Client: The target is large ribosomal subunit protein uL29 from Alphaproteobacteria: MKTEEIRVKTESELMDMVVKLKQELMNLRFQKVNGQLASTTRFKTARREVARIKTVMAEKQRTGKGV

The starting nanobody, numbered sequentially, is: DVQLVESGGGLVQAGGSLRLSCAASGFTFSSAIMYWGRQAPGKGREWVSGINGTDGISAYASSVKGRFTISRDNAKNTLYLQMNNLKPEDTALYYCVKDSKGEDDDITEDDPLPYWGQGTQVTVSS

This is the structural model for those sequences.
């Protein structure tokens, strides 16, 4: 998901996305340890998306107070 | 040293309930990502559930969702798994597992899950 798509979402929607991504990351982590994970591309993508969403949430809090 | 000691396993009839406990020491429990895993006889280890340290976000394998509840008590350094409506296929050795990384750490594909307890046996009879 691109950053501008993230910015148009509400804080509640973004929190929901973070919860689902963190749940997925826990599952992928365990699959890796069991040797069941063929590719780690989704793990990297999901981790980066969480970081992007958290950055936008911090921006919204800062700009929402400064205006 | 990280120590993880599971308890609460036993023999139970199908449809029954058990609550597993994991006493943890040797690390900052409140920020640790914790898991329950299990291994049935002759099968590989299977993820059951996980819980984040700071936000308490939890996740479940589809086979146990709606029946099992993971929780933690940070004041007692204890991880729990409430297991309801148990089925014979839930028979396994259940492990308490600590991630080497926290939820805010930069986890990579090569990071191991090195910390596993000895396990507590759950046997569900039909």
């Amino acid at each position: 998901m691109k950053t501008e798509e993230i910015r148009v979402k509400t804080e509640s929607e973004l929190m929901d996305m973070v919860v689902k991504l963190k749940q997925e990351l826990m599952n992928l982590r365990f699959q890796k340890v069991n040797g069941q994970l063929a590719s780690t591309t989704r793990f990297k993508t999901a981790r980066r998306e969480v970081a992007r969403i958290k950055t936008v949430m911090a921006e919204k809090q800062r700009t929402g107070k400064g205006v | 040293d990280v120590q993880l000691v599971e308890s609460g396993g036993g023999l139970v009839q199908a449809g029954g309930s058990l609550r597993l406990s994991c006493a943890a020491s040797g690390f900052t429990f409140s920020s640790a990502i914790m898991y329950w895993g299990r291994q049935a006889p002759g099968k590989g280890r299977e993820w059951v559930s996980g819980i984040n340290g700071t936000d308490g976000i939890s996740a479940y394998a589809s086979s146990v969702k709606g029946r099992f509840t993971i929780s933690r008590d940070n004041a007692k350094n204890t991880l729990y798994l409430q297991m309801n409506n148990l089925k014979p296929e839930d028979t396994a050795l259940y492990y308490c597992v600590k991630d080497s990384k926290g939820e805010d750490d930069d986890i990579t594909e090569d990071d191991p899950l090195p910390y596993w307890g000895q396990g507590t046996q759950v046997t569900v009879s039909s």

Consultant: Every structure and binding outcome here is a computed prediction, not a measurement.

Client: Should I prioritize the nanobody changes p.Glu103Leu and p.Ile107Lys? In CDR3, Glu103 has no steady contact, while Ile107 rests against target Arg29 and Phe43 and makes a backbone hydrogen bond with Arg47.

Consultant: There is no particular reason to; predicted binding is about unchanged. Leu103 meets target Lys22, Leu25 and Met26, while Lys107 keeps only the backbone bond. Packing gained may offset packing lost. The starting design remains the current lead.

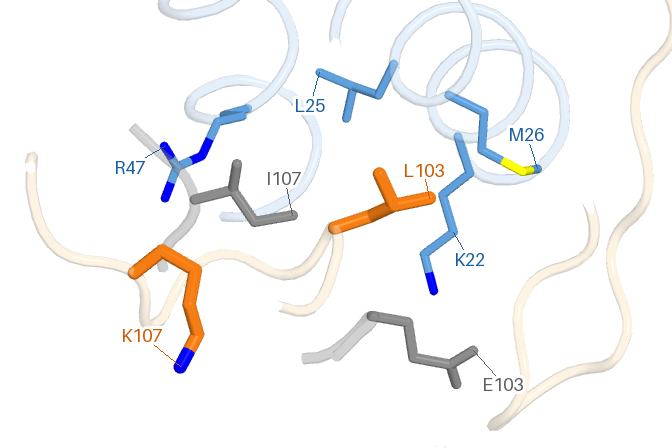
Changes p.Glu103Leu and p.Ile107Lys near target Lys22, Leu25, Met26 and Arg47, with old side chains overlaid in gray, new ones orange and target residues blue. In every panel, a dashed line is a polar contact in that particular model; some don't hold up in repeat predictions, and the text doesn't count them.

Client: Give a verdict on p.Gly50Asp with p.Asn52Met in CDR2: tighter, looser or the same? Gly50 grazes target Met26, and Asn52 grazes Lys22 and Met26.

Consultant: Looser, by prediction, so both are dropped. The candidate has no reliable pose from which to read contacts. Larger side chains may crowd the target helix.

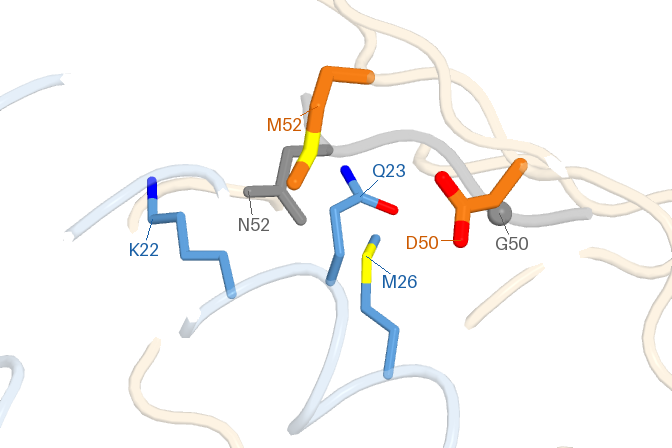
Changes p.Gly50Asp and p.Asn52Met with target Lys22, Gln23 and Met26.

Client: Does a candidate with p.Pro112Asp and p.Pro114Phe in CDR3 lose affinity? Pro112 has a backbone hydrogen bond with target Arg29, and Pro114 has no lasting contact.

Consultant: No, it gains predicted affinity and becomes the current lead. Asp112 forms a salt bridge with target Lys32 and touches Val33, while Phe114 lies against Arg29, Phe30 and Val33. Binder Glu103 also pairs with target Lys22. An aromatic ring plausibly suits that largely nonpolar patch, though the changes share the credit.

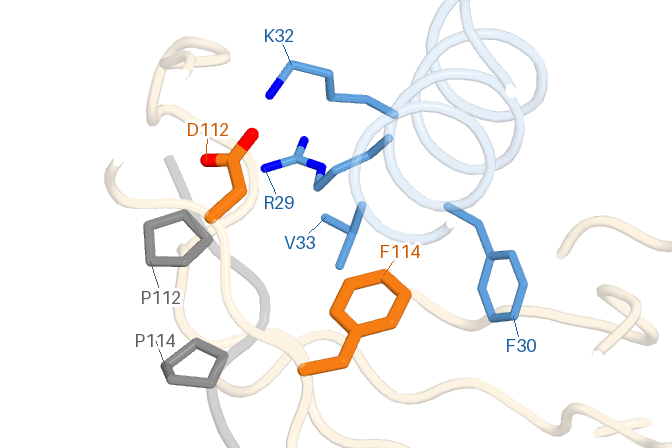
Changes p.Pro112Asp and p.Pro114Phe with target Arg29, Phe30, Lys32 and Val33.

Client: Can p.Ile57Val with p.Ala59Ser out-bind the current lead? In CDR2, Ile57 contacts target Val19 and Lys22, and Ala59 contacts Gln23.

Consultant: No, the prediction is a near tie, and the lead stays. Both replacements keep the same partners, probably because they differ little in size from the originals.

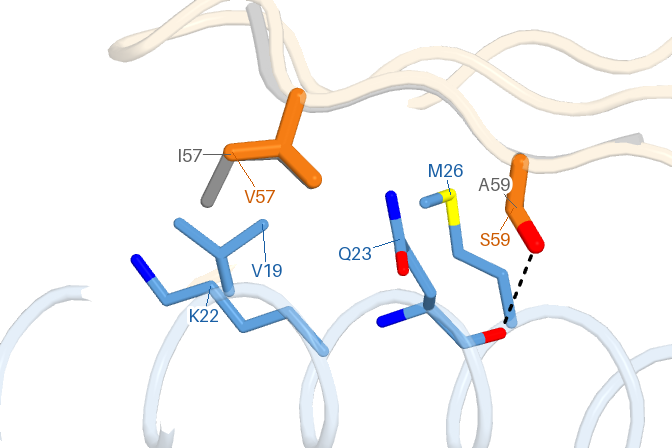
Changes p.Ile57Val and p.Ala59Ser with target Val19, Lys22 and Gln23.

Client: How would you classify the effect of p.Lys101Arg and p.Leu113Ala in CDR3? Lys101 only brushes target Arg29, and Leu113 brushes Val33.

Consultant: Predicted binding is essentially unchanged, so neither is kept. Arg101 presses against target Arg29, where like charges may cancel any packing benefit. Ala113 just skims Arg29.

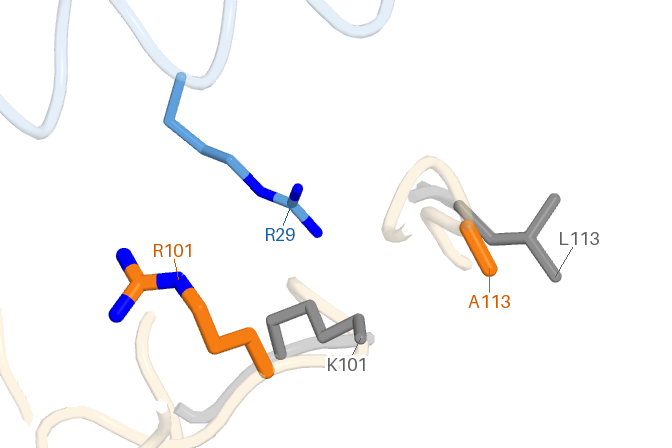
Changes p.Lys101Arg and p.Leu113Ala with target Arg29.

Client: Do p.Ile107Gln and p.Asp112Glu deserve priority? Ile107 sits against target Arg29 and Phe43, and Asp112 pairs with Lys32 and touches Val33.

Consultant: Not especially; modelled binding is similar, and the lead stands. Gln107 keeps the packing and adds a backbone hydrogen bond with target Lys32, and Glu112 bridges to both Arg29 and Lys32. Possibly offsetting this, binder Arg45 loses its backbone bond with target Asn34, and binder Asp99 its packing against Arg29.

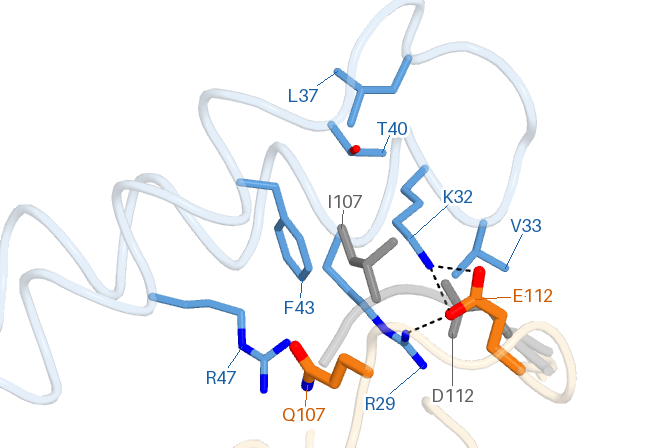
Changes p.Ile107Gln and p.Asp112Glu with target Arg29, Lys32, Val33 and Phe43.

Client: What is the verdict on p.Ile33Leu in CDR1 with p.Lys101Ser? Ile33 has no steady partner, and Lys101 grazes target Arg29.

Consultant: About the same in the model, so the lead stays. Leu33 reaches target Met26 and Ser101 hydrogen-bonds to Arg29, but binder Glu103 loses its salt bridge with target Lys22, perhaps evening things out.

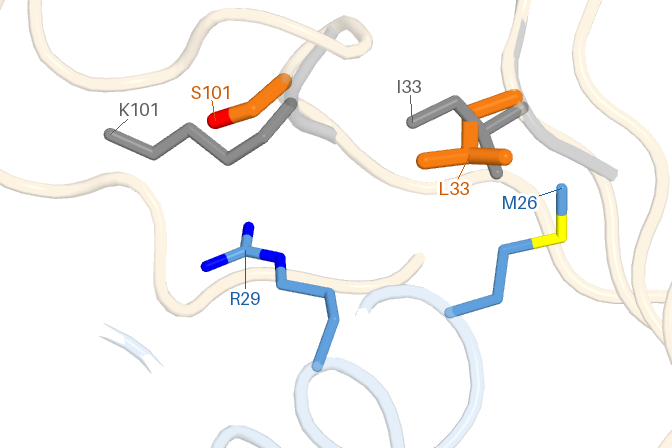
Changes p.Ile33Leu and p.Lys101Ser with target Met26 and Arg29.

Client: Do p.Gly102Pro and p.Asp106Ala in CDR3 cost affinity? Gly102 makes no regular contact, and Asp106 skims target Arg47.

Consultant: No, predicted affinity is preserved, though neither is adopted. Pro102 stays off the target, and Ala106 only brushes target Arg29 and Arg47. Both positions seem peripheral.

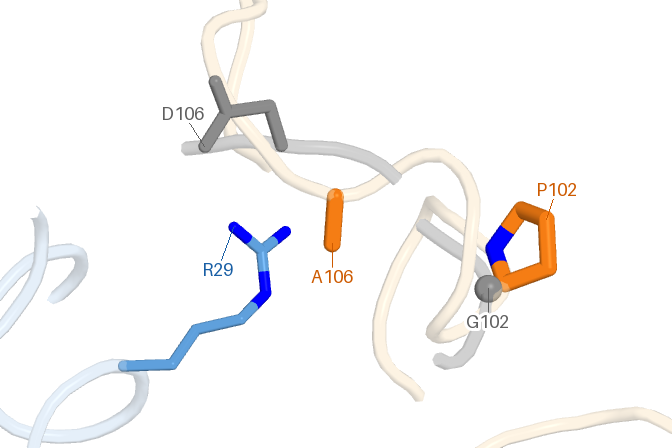
Changes p.Gly102Pro and p.Asp106Ala near target Arg29, with the old binder overlaid on the new pose.

Client: Can p.Asp112Asn with p.Phe114Tyr beat the current lead? Asp112 engages target Lys32 and Val33, and Phe114 covers Arg29, Phe30 and Val33.

Consultant: No, they roughly tie in the prediction, leaving the lead in place. Asn112 hardly reaches target Lys32, and Tyr114 retains only Val33. Binder Trp47 gains contact with target Val33 and Asn34, which may compensate.

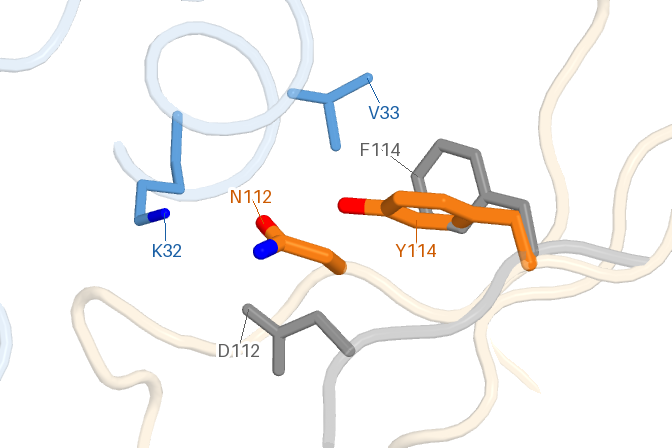
Changes p.Asp112Asn and p.Phe114Tyr with target Lys32 and Val33, with the old binder overlaid.

Client: Is binding increased, decreased or unchanged by p.Gly50Tyr and p.Asn52Tyr? Gly50 grazes target Met26, and Asn52 rests against it.

Consultant: Predicted binding is sharply decreased, and the candidate is discarded. No dependable pose emerges. As with the earlier aspartate and methionine, I suspect too little room beside target Met26, though neither position is tested alone.

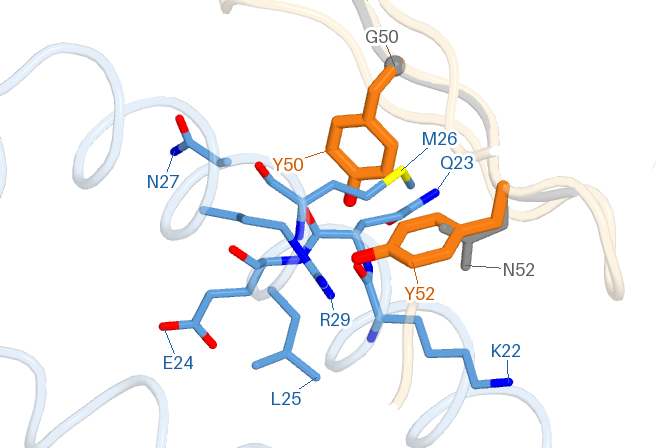
Changes p.Gly50Tyr and p.Asn52Tyr laid onto the earlier pose, near target Lys22, Gln23, Met26 and Asn27.

Client: Should I prioritize p.Gly102Arg with p.Asp112Thr? Gly102 has no stable partner, while Asp112 pairs with target Lys32 and touches Val33.

Consultant: Nothing argues for it; computed binding holds level, and the lead stays. Arg102 finds no partner, and Thr112 keeps only target Val33. The salt bridge from binder position 112 again looks dispensable.

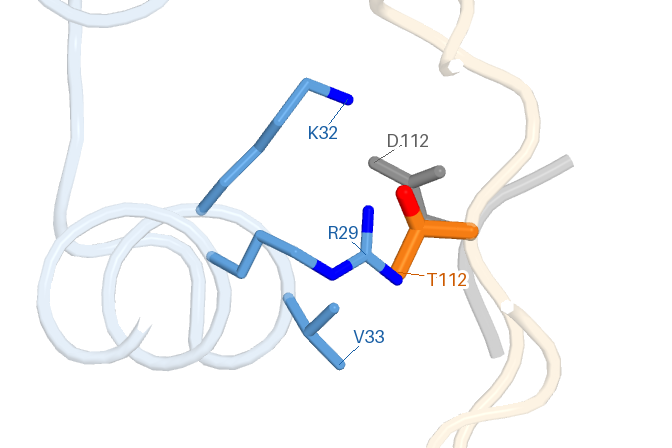
Change p.Asp112Thr with target Arg29, Lys32 and Val33.

Client: Are p.Asp99Gly and p.Asp105Lys in CDR3 tighter, looser or the same? Asp99 packs and forms a salt bridge with target Arg29, and Asp105 has a backbone hydrogen bond with Arg47.

Consultant: Much the same, as modelled, so neither carries forward. Gly99 loses contact, and Lys105 makes its backbone bond with target Arg29 instead. Binder Glu103 and Asp112 lose their salt bridges too. The contacts don't explain why this costs so little.

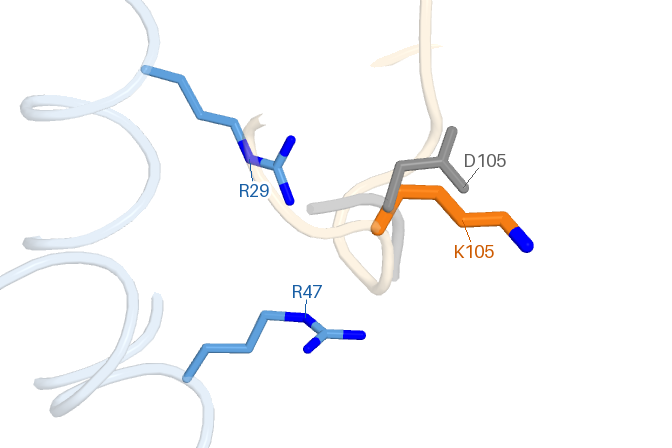
Change p.Asp105Lys with target Arg29 and Arg47.

Client: Does affinity drop with p.Ser58Thr and p.Asp99Tyr? Ser58, in CDR2, has a backbone hydrogen bond with target Gln23, and Asp99 pairs with Arg29.

Consultant: No, it is predicted to hold, and the lead is unchanged. Thr58 keeps the bond, and Tyr99 lies against target Arg29 and Val33. Since glycine is also tolerated, binder position 99 seems not to need a charge.

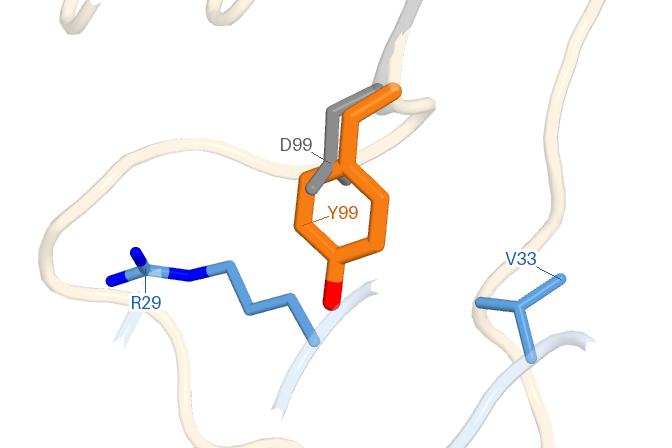
Change p.Asp99Tyr with target Arg29 and Val33.

Client: Can p.Ser58Asp with p.Ile107Gln out-bind the current lead? Ser58 has that backbone bond with target Gln23, and Ile107 contacts Arg29 and Phe43.

Consultant: Yes, by prediction it can, and it becomes the current lead. Asp58 keeps the bond. Gln107 nestles against target Arg29, Phe43 and Arg47, hydrogen-bonds to Arg47, and makes backbone bonds with Arg29 and Lys32. Glutamine can both pack and bond, which may suit this mixed surface. However, it only ties when paired with Glu112, so it cannot take sole credit.

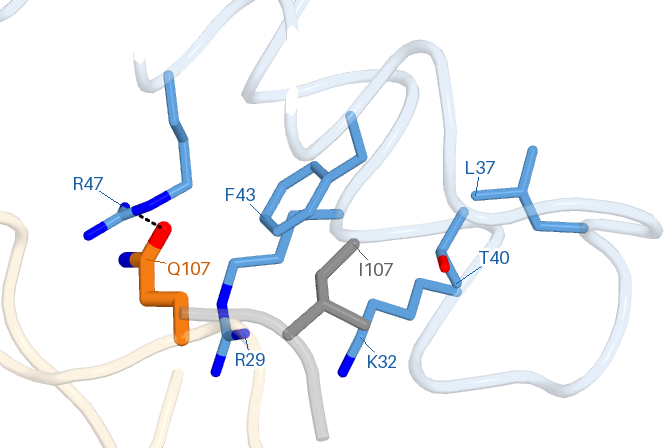
Change p.Ile107Gln with target Arg29, Lys32, Phe43 and Arg47.

Client: Classify p.Gln107Ile with p.Phe114Pro, both returns to starting residues. Gln107 engages target Arg29, Lys32, Phe43 and Arg47, and Phe114 covers Arg29, Phe30 and Val33.

Consultant: Predicted binding is decreased, so the lead stands. Ile107 touches target Arg29, Lys32, Thr40 and Phe43 without the hydrogen bonds, and Pro114 has no steady contact. Either loss could be responsible.

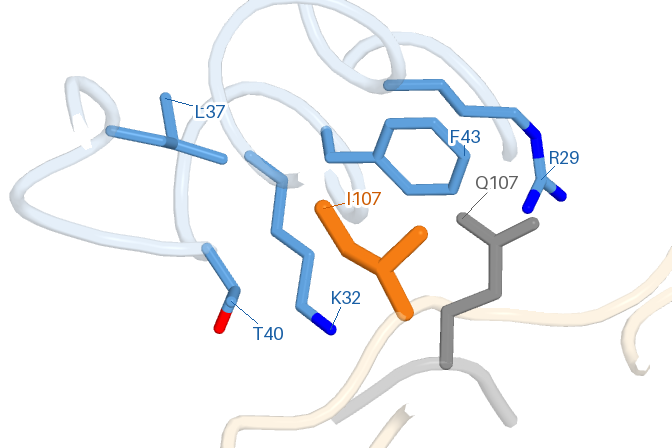
Change p.Gln107Ile with target Arg29, Lys32, Thr40 and Phe43, with the old binder overlaid.

Client: Should p.Ala59Leu with p.Phe114Asn be a priority? Ala59 sits against target Gln23, and Phe114 against Arg29, Phe30 and Val33.

Consultant: No, deprioritize it; predicted binding falls, and the lead stays. The pose shifts, Leu59 meets target Lys22, Asn114 makes no lasting contact, and binder Tyr35 leaves target Phe30. Losing the ring is a plausible cause, though the bulkier leucine may contribute.

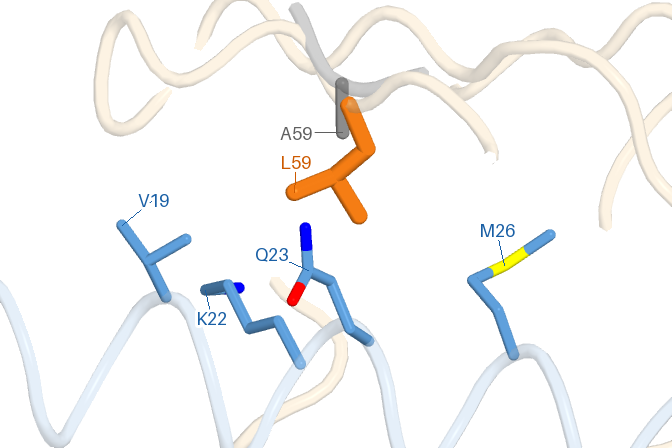
Change p.Ala59Leu with target Val19, Lys22, Gln23 and Met26, with the old binder overlaid.

Client: What is your verdict on p.Ser100Gln with p.Leu113Tyr in CDR3? Ser100 has no steady contact, and Leu113 grazes target Val33.

Consultant: Tighter, by prediction, making this the current lead. Yet Gln100 finds no partner, Tyr113 still only grazes target Val33, and binder Asp112 lets go of target Lys32 and Val33. The contacts don't account for the gain.

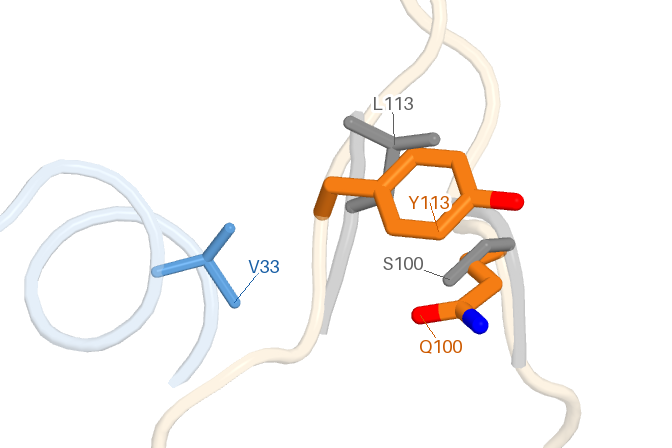
Changes p.Ser100Gln and p.Leu113Tyr with target Val33.

Client: Which design is best overall?

Consultant: That last candidate, carrying p.Ser58Asp, p.Ser100Gln, p.Ile107Gln, p.Pro112Asp, p.Leu113Tyr and p.Pro114Phe. It is predicted to bind far better than the start, with moderate confidence in the interface. Its sequence is: DVQLVESGGGLVQAGGSLRLSCAASGFTFSSAIMYWGRQAPGKGREWVSGINGTDGIDAYASSVKGRFTISRDNAKNTLYLQMNNLKPEDTALYYCVKDQKGEDDDQTEDDDYFYWGQGTQVTVSS

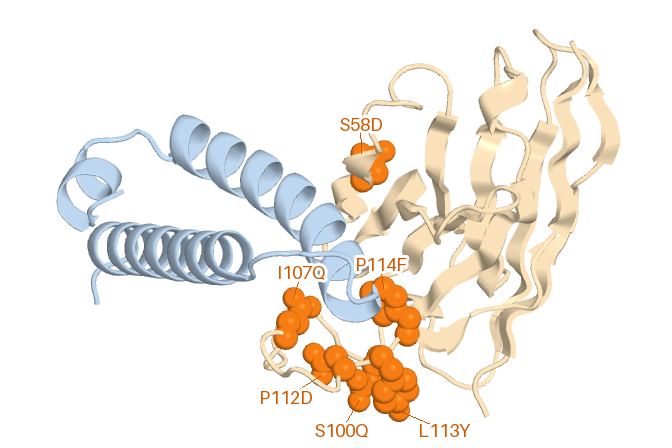
The final complex, with the target pale blue, the binder pale orange and side chains that differ from the start as orange spheres.

Client: What does this target want from a binder?

Consultant: The predictions favor aromatic cover for the helical patch around target Met26, Phe30 and Val33, supplied by binder Tyr35, Trp47, Trp116 and Phe114. The first three are never varied; at 114, tyrosine is tolerated, while candidates with proline or asparagine fall behind. At binder position 107, they favor a side chain such as glutamine that packs against target Phe43 while hydrogen-bonding to nearby basic residues. Binder Ile57 or valine suits target Val19, and a small residue at 59 suits Gln23.

Acidic residues complement the target's positive charges: binder Asp55 and Glu103 pair with target Lys22, and binder Asp99 and Asp112 with target Arg29. Still, the charges at 99, 103 and 112 appear replaceable. Binder Gln100 and Tyr113 are favored as a pair, for unclear reasons. Above all, the predictions argue against enlarging binder Gly50 and Asn52 together, or giving up the aromatic ring at 114.